# Side-chain changes in a minibinder against a bacterial N-acetyltransferase

The surface covered by this 94-residue minibinder was a largely helical patch of a bacterial N-acetyltransferase, bordered by loops and a short stretch of strand. It offered isoleucine and leucine side chains alongside polar and charged groups.

Target sequence: MVKIEFREKEKKSIAYDLDKQIGECDFEETNDTWNITHTEVDSAYGGQGIAKKLVESVIQNANIRNKKLEATCSYAKKLIEKI

Starting binder: GNEDVPSDKDIAIFKAIIAEMMKMIEAKVKENAEKIKKMSPAELLALKQKLMAEVLGKLEGQVKKVSPRNQQFTRLILLNKFRNKFDELAKKLQ

Predicted structure:
Amino acid sequence: MVKIEFREKEKKSIAYDLDKQIGECDFEETNDTWNITHTEVDSAYGGQGIAKKLVESVIQNANIRNKKLEATCSYAKKLIEKI
Amino acid sequence: GNEDVPSDKDIAIFKAIIAEMMKMIEAKVKENAEKIKKMSPAELLALKQKLMAEVLGKLEGQVKKVSPRNQQFTRLILLNKFRNKFDELAKKLQ
């Protein structure tokens, strides 16, 4: 069972399978904007929507904190900027 | 993975939802303009949360036309864009 954890001080969300980190989504903060810079998931866990859940965790936490969103990571950019 | 990138159809639906949402936000802020000018930060937050629930609630039927795997992502982005636009317009009144 994959769990997503948001770590504000480390500027990332992390996906775990039990105690094993199997993915992450990183961001940087400038002023009131969070820029998603990196998203990765262990290839053994591909096709399960984990990368999207990692990005959604960052967006949800940005919403809670009233932050604007940008993305330079190619995956998150396709999700966020095509909208 | 890359399989979660929205289709052209989903993008078109989302753009239409955003355009409608922006019009609704403008109308709601205009309707409340005199009150907003005099609101405390706490009162403004309460109004923003109330209007956000109303507007996103009215748009939910359209959100459900987006591919199921992209609906929650859509709701999260609409929420972010709602707050940014509301805050922009409210700031101009105060």

All complexes described here were modeled, and the binding outcomes were predicted from those models, not measured. Each candidate was built on the running best, initially the starting binder, and compared with it.

## Candidate 1: N80A

In binder helix 3, N80 hydrogen-bonded to target N63 and the backbone of K67, and rested against L69. With alanine there, predicted binding was weaker, and the starting binder remained the running best.

A80 only grazed target N63 and L69. A methyl group cannot replace an amide's hydrogen bonds, which probably explained the loss.

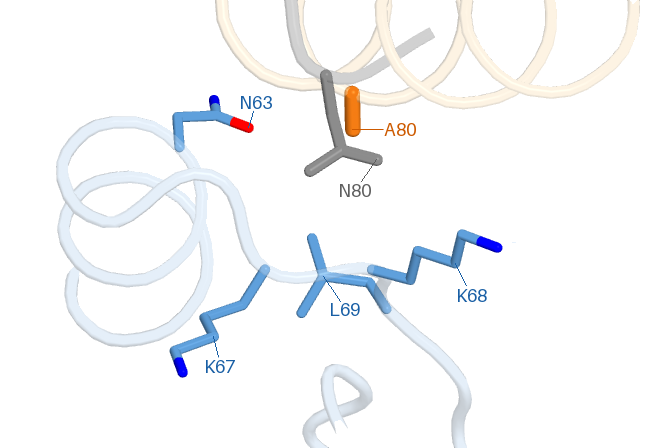
Binder change N80A is shown with the old side chain in gray, the new one in orange, and target N63, K67, K68 and L69 in blue. These views use one predicted model apiece and draw its polar contacts as dashes; the discussion ignores those that don't recur across predictions.

## Candidate 2: E3P

E3, in the binder's N-terminal loop, made only glancing contact with target G47. Predicted affinity rose with proline, and E3P was carried forward.

P3 lay against target G47, Q48 and G49, while neighboring binder D4 gained contact with G49 and hydrogen bonds to the backbone of A51 and K52. Proline restricts backbone motion, so it may have both fitted this glycine-rich loop and held D4 in place.

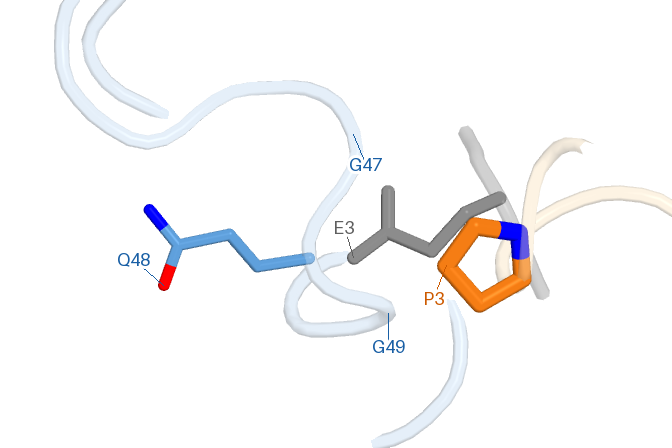
Binder change E3P appears beside target G47, Q48 and G49, with the old binder superimposed on the new pose.

## Candidate 3: L79S

Binder L79, in helix 3, leaned on target N63. The serine variant scored about level with the running best and was not kept.

S79 hardly reached target N63, and binder K48 picked up a hydrogen bond to target N66. The leucine's packing apparently contributed little, or was offset by shifts nearby.

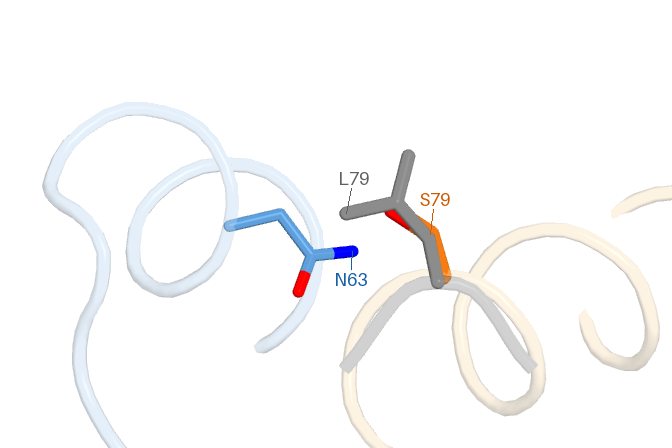
Binder change L79S is shown next to target N63.

## Candidate 4: K81W

K81, in binder helix 3, brushed target I80 and I83. The predicted effect of tryptophan was negative, so lysine stayed.

W81 did pack against both isoleucines, but binder P3 lost contact with target Q48, and binder D4 lost its bond to the target A51 backbone. The bulky ring may have shifted the binder enough to cost more at the loop than it gained locally.

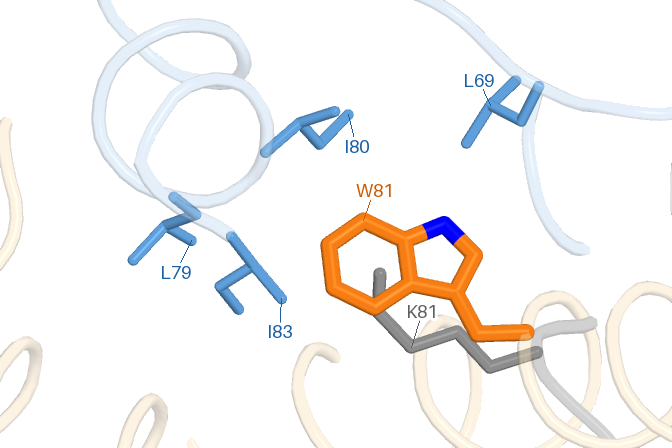
Target L69, L79, I80 and I83 are drawn around binder change K81W.

## Candidate 5: R83Q

Binder R83, in helix 3, packed against and hydrogen-bonded to target N63 and N66, and also bonded to the K67 backbone. Glutamine made predicted binding far stronger, and R83Q joined E3P in the running best.

Q83 itself barely met target N63 and N66. New hydrogen bonds appeared elsewhere, from binder K48 to target N66 and from binder N70 and the P3 backbone to target K52. Perhaps the shorter, neutral side chain let the whole binder settle better against a lysine-bearing edge of the target.

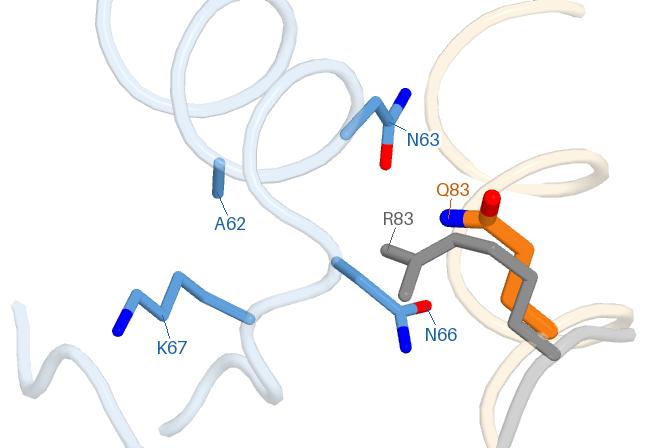
Binder change R83Q is shown with target A62, N63, N66 and K67.

## Candidate 6: L79Q

In helix 3, binder L79 still rested on target N63. Glutamine left predicted affinity essentially unchanged, and leucine was retained.

Q79 hydrogen-bonded to target N63, while the binder's N-terminal loop lost some contacts with target Q48 and G49. These effects may have canceled, although the similar result with serine suggested a tolerant position.

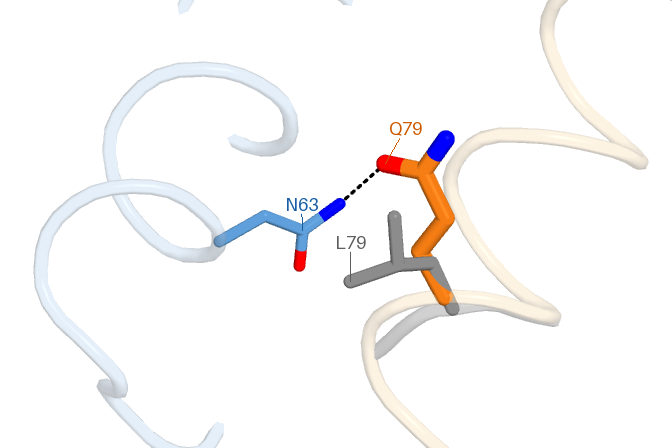
This close-up shows binder change L79Q and target N63.

## Candidate 7: P3N and K48Y

Binder P3 lay along target G47, Q48 and G49, with its backbone bonded to K52. Binder K48, in helix 2, hydrogen-bonded to target N66. Replacing both gave a candidate that scored far below the running best, and neither change was kept.

N3 and Y48 made no lasting target contact, and binder D4 lost hydrogen bonds to target A51, K52 and Y75. Loosening of the N-terminal loop was a plausible cause, but the paired changes left each one's share unknown.

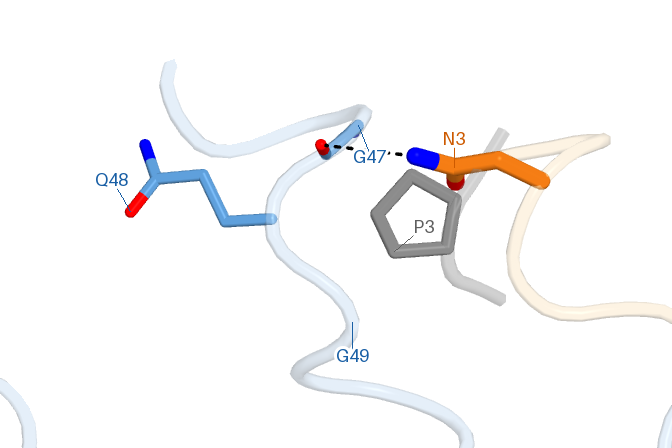
Binder change P3N is drawn with target G47, Q48 and G49.

## Candidate 8: D4A

D4, in the binder's loop, hydrogen-bonded to the backbone of target G49, I50, A51 and K52. It also packed against G49, A51 and Y75, and bonded to Y75 through its own backbone. Predicted affinity fell sharply with alanine, so aspartate stayed.

A4 retained only packing against target Y75, and binder P3 came off the glycine-rich loop. Backbone NH groups at the start of a helix, as around target I50, are good partners for a carboxylate. Removing that group probably released the anchor for this part of the binder.

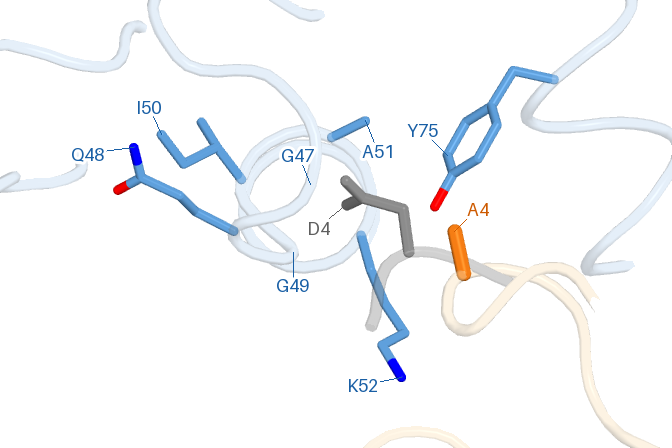
Binder change D4A appears with target G47 through K52 and Y75.

## Candidate 9: K48L

From helix 2, binder K48 reached target N66 with a hydrogen bond. Leucine was predicted to weaken binding greatly and was not adopted.

L48 had no steady partner on the target. Binder Q83 gained a bond to target N66, but binder P3 lost its contacts with target Q48, G49 and K52. The lysine may have helped set the overall pose, since its own hydrogen bond seemed too little to explain so large an effect.

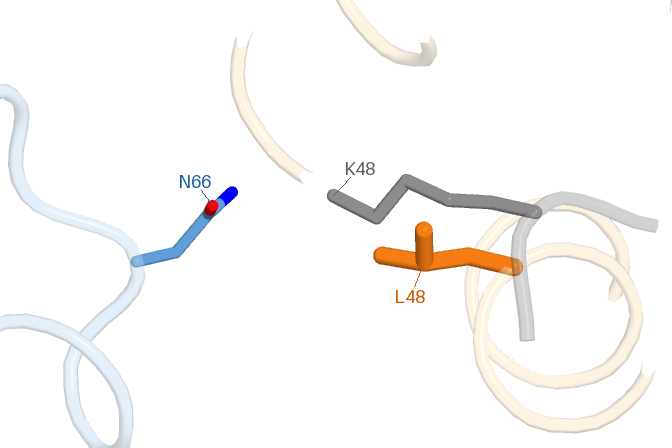
Binder change K48L is shown alongside target N66.

## Candidate 10: F14M

F14, in binder helix 1, sat against I83 at the target's C-terminus. The methionine variant scored above the running best and replaced it, adding F14M to E3P and R83Q.

M14 packed against the same isoleucine, while some helix 3 contacts with target I59, N63 and K68 disappeared. A flexible side chain might have fitted more easily than a rigid ring, but the contacts did not explain the gain.

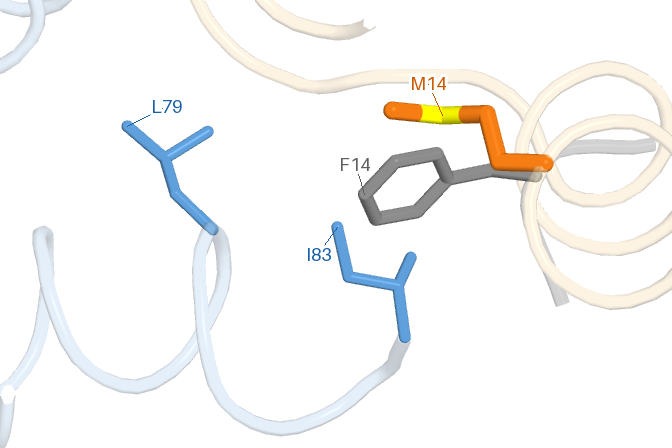
Target L79 and I83 are drawn beside binder change F14M.

## Candidate 11: I18L

Binder I18, a turn farther along helix 1, also touched target I83. The predicted effect of leucine was neutral, and the running best stood.

L18 preserved that contact, and binder L76 and I77 gained packing against target I59. Either isomer appeared able to supply a suitable nonpolar surface here.

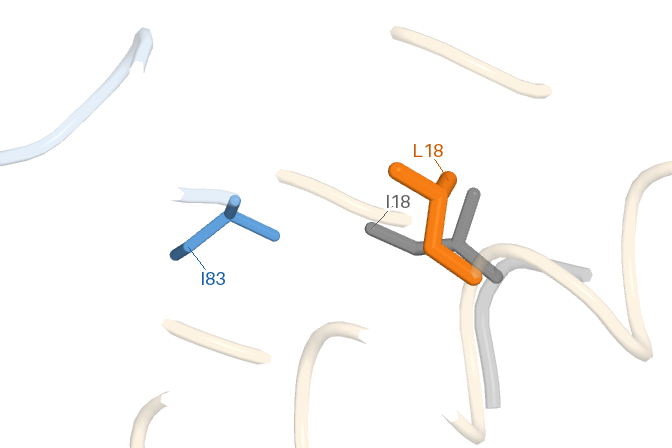
Binder change I18L is shown with target I83.

## Candidate 12: I11L

I11, in binder helix 1, packed against target K82 and I83. With leucine, predicted binding was about as strong as before, and the change was not carried forward.

L11 only skimmed target I83. Since the reduced packing had no clear cost, this contact was probably peripheral.

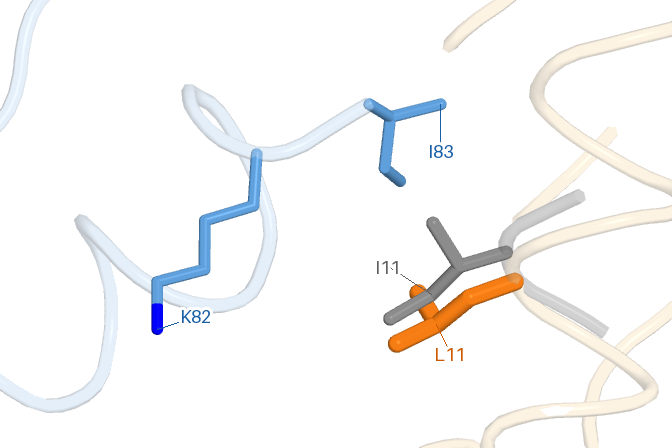
This view shows binder change I11L near target K82 and I83.

## Candidate 13: R69Q

Binder R69, in helix 3, bonded through its backbone to target K52, with the two positive side chains close together. Predicted affinity held steady with glutamine, so arginine remained.

Q69 kept the backbone bond and removed the like-charge pairing, while binder D4 gained contacts with target I50 and A51. The repulsion was presumably mild, and the backbone bond did not seem to depend on which side chain was present.

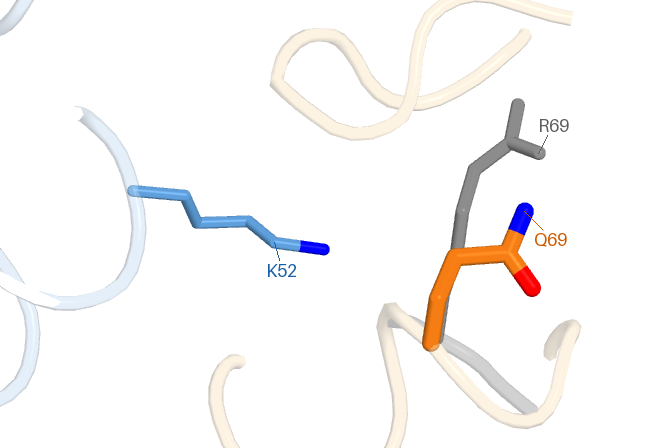
Binder change R69Q appears next to target K52.

## Candidate 14: I18V and Q72R

Binder I18 rested on target I83 from helix 1, while binder Q72, in helix 3, scarcely reached target E56. Together the changes were predicted to strengthen binding, and both entered the running best.

R72 formed a salt bridge with target E56 and a hydrogen bond to Q60, whereas V18 only grazed target I83. Binder D4 also gained contacts with target I50 and A51, as did binder L76 with target I59. The new charge pair was the likeliest explanation, although neither change was tested alone.

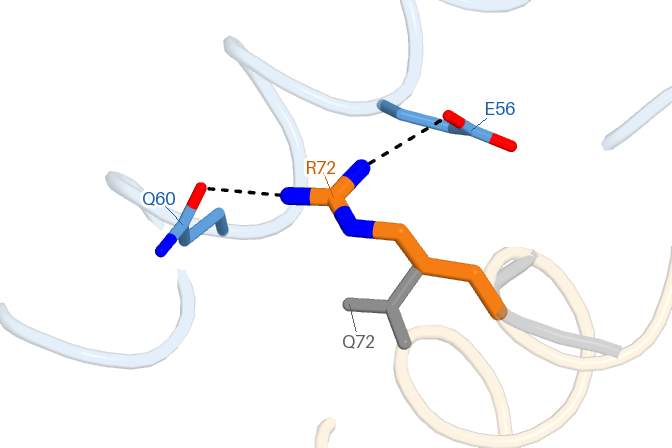
Binder change Q72R is drawn with target E56 and Q60.

## Candidate 15: P3S and L76Y

In the binder's loop, P3 covered target G47, Q48 and G49. Binder L76, in helix 3, packed against target E56, I59 and Q60, with its backbone bonded to N63. Predicted binding was weaker for the pair, and both changes were dropped.

Y76 kept the leucine's contacts and added a hydrogen bond to target Q60. S3 had no persistent contact, and binder D4 lost its bonds to target I50 and A51. This pointed toward a looser loop without proline, though the tyrosine could also have carried a cost.

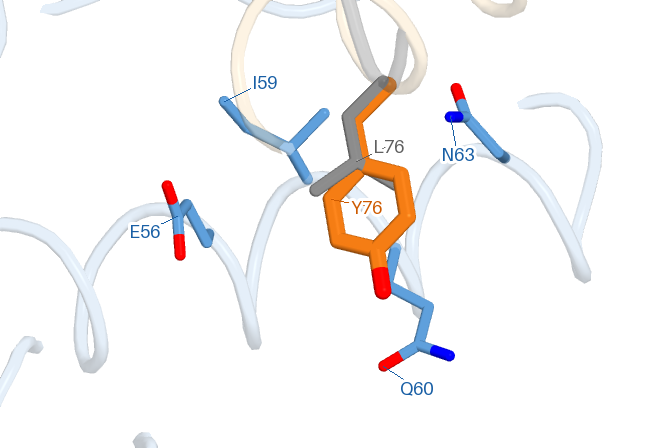
Binder change L76Y is shown among target E56, I59, Q60 and N63.

## Candidate 16: L76M

Binder L76 lay across target E56, I59 and Q60 from helix 3, bonding to N63 through its backbone. The methionine variant scored below the running best, so leucine stayed.

M76 held on to all of these except target I59. Leucine's branched end probably filled the space over that isoleucine better than an unbranched chain did.

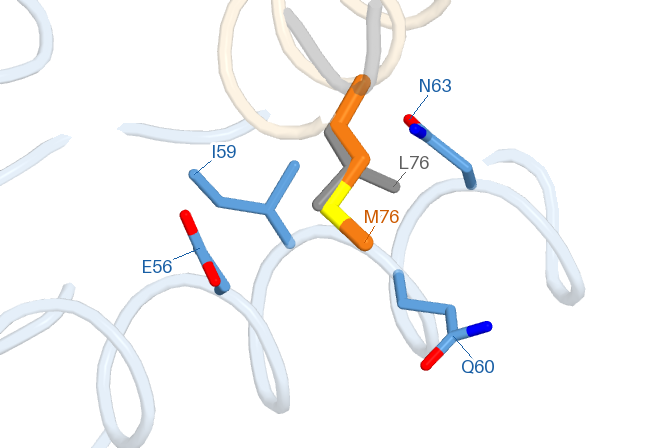
Target E56, I59, Q60 and N63 are drawn around binder change L76M.

## Candidate 17: D4K and K48N

Binder D4 tied the N-terminal loop to the target backbone from G49 to K52 and also contacted Y75. Binder K48, in helix 2, by now only brushed target N66. Predicted affinity fell steeply with the two changes, and neither was kept.

K4 made only faint contact with target Y75 and L79, N48 had no stable partner, and binder P3 moved from the glycine-rich loop to target Y75. Lysine's ammonium group cannot accept backbone hydrogen bonds, so a lost anchor was a likely cause. Single changes at both positions had already been costly, however, and either could have contributed.

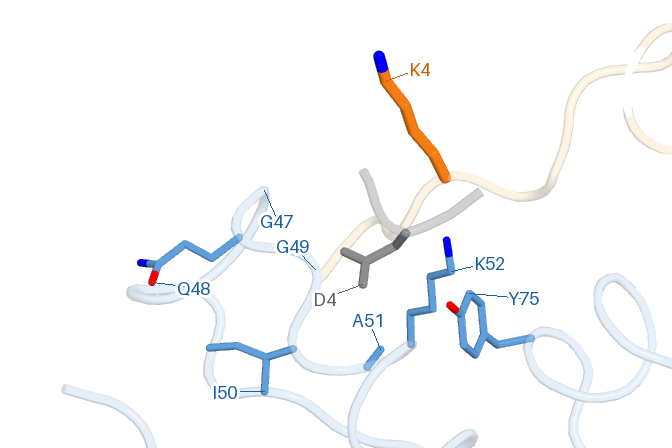
Binder change D4K is shown with target G47 through K52 and Y75.

## The overall best design

Candidate 14 was the overall best, carrying E3P, F14M, I18V, Q72R and R83Q. It scored far above the starting binder, and its interface was modeled with confidence.

Final binder: GNPDVPSDKDIAIMKAIVAEMMKMIEAKVKENAEKIKKMSPAELLALKQKLMAEVLGKLEGQVKKVSPRNQRFTRLILLNKFQNKFDELAKKLQ

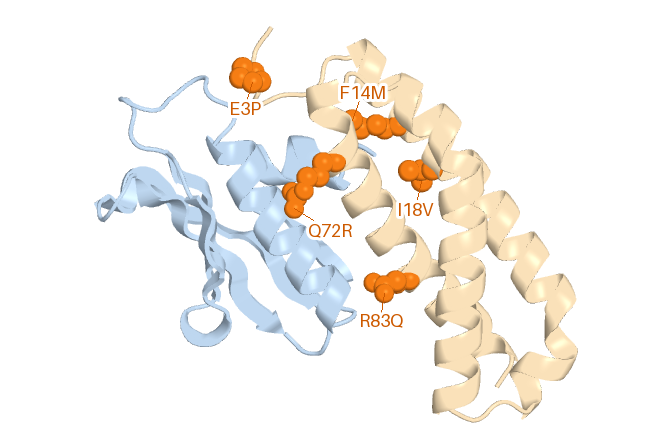
The whole final complex is shown with the target in pale blue, the binder in pale orange, and side chains that differ from the start as orange spheres.

## What the predictions favored against this target

At the target's glycine-rich loop and the helix after it, the predictions favored proline at binder position 3 for packing and aspartate at position 4 for hydrogen bonds to the target backbone. Contacts here were often lost when predicted binding weakened, even after distant changes.

Along binder helix 3, they favored a branched leucine at 76 over target I59, a hydrogen-bonding asparagine at 80, and glutamine over arginine at 83. Arginine at 72, facing target E56, was favored in combination with I18V. Binder F73 supplied nonpolar packing against target I59, L79 and I83, but was never varied.

Elsewhere on the binder, methionine was preferred to phenylalanine at 14, and every candidate that replaced K48 had much weaker predicted binding. Binder positions 11, 18, 69 and 79 tolerated the substitutions tried.

The predictions argued against removing the binder's D4 carboxylate or N80 amide, replacing P3 or K48, using methionine at 76, or placing a bulky tryptophan at 81. Extra contact at a single position was a poor guide unless the rest of the modeled interface stayed in place.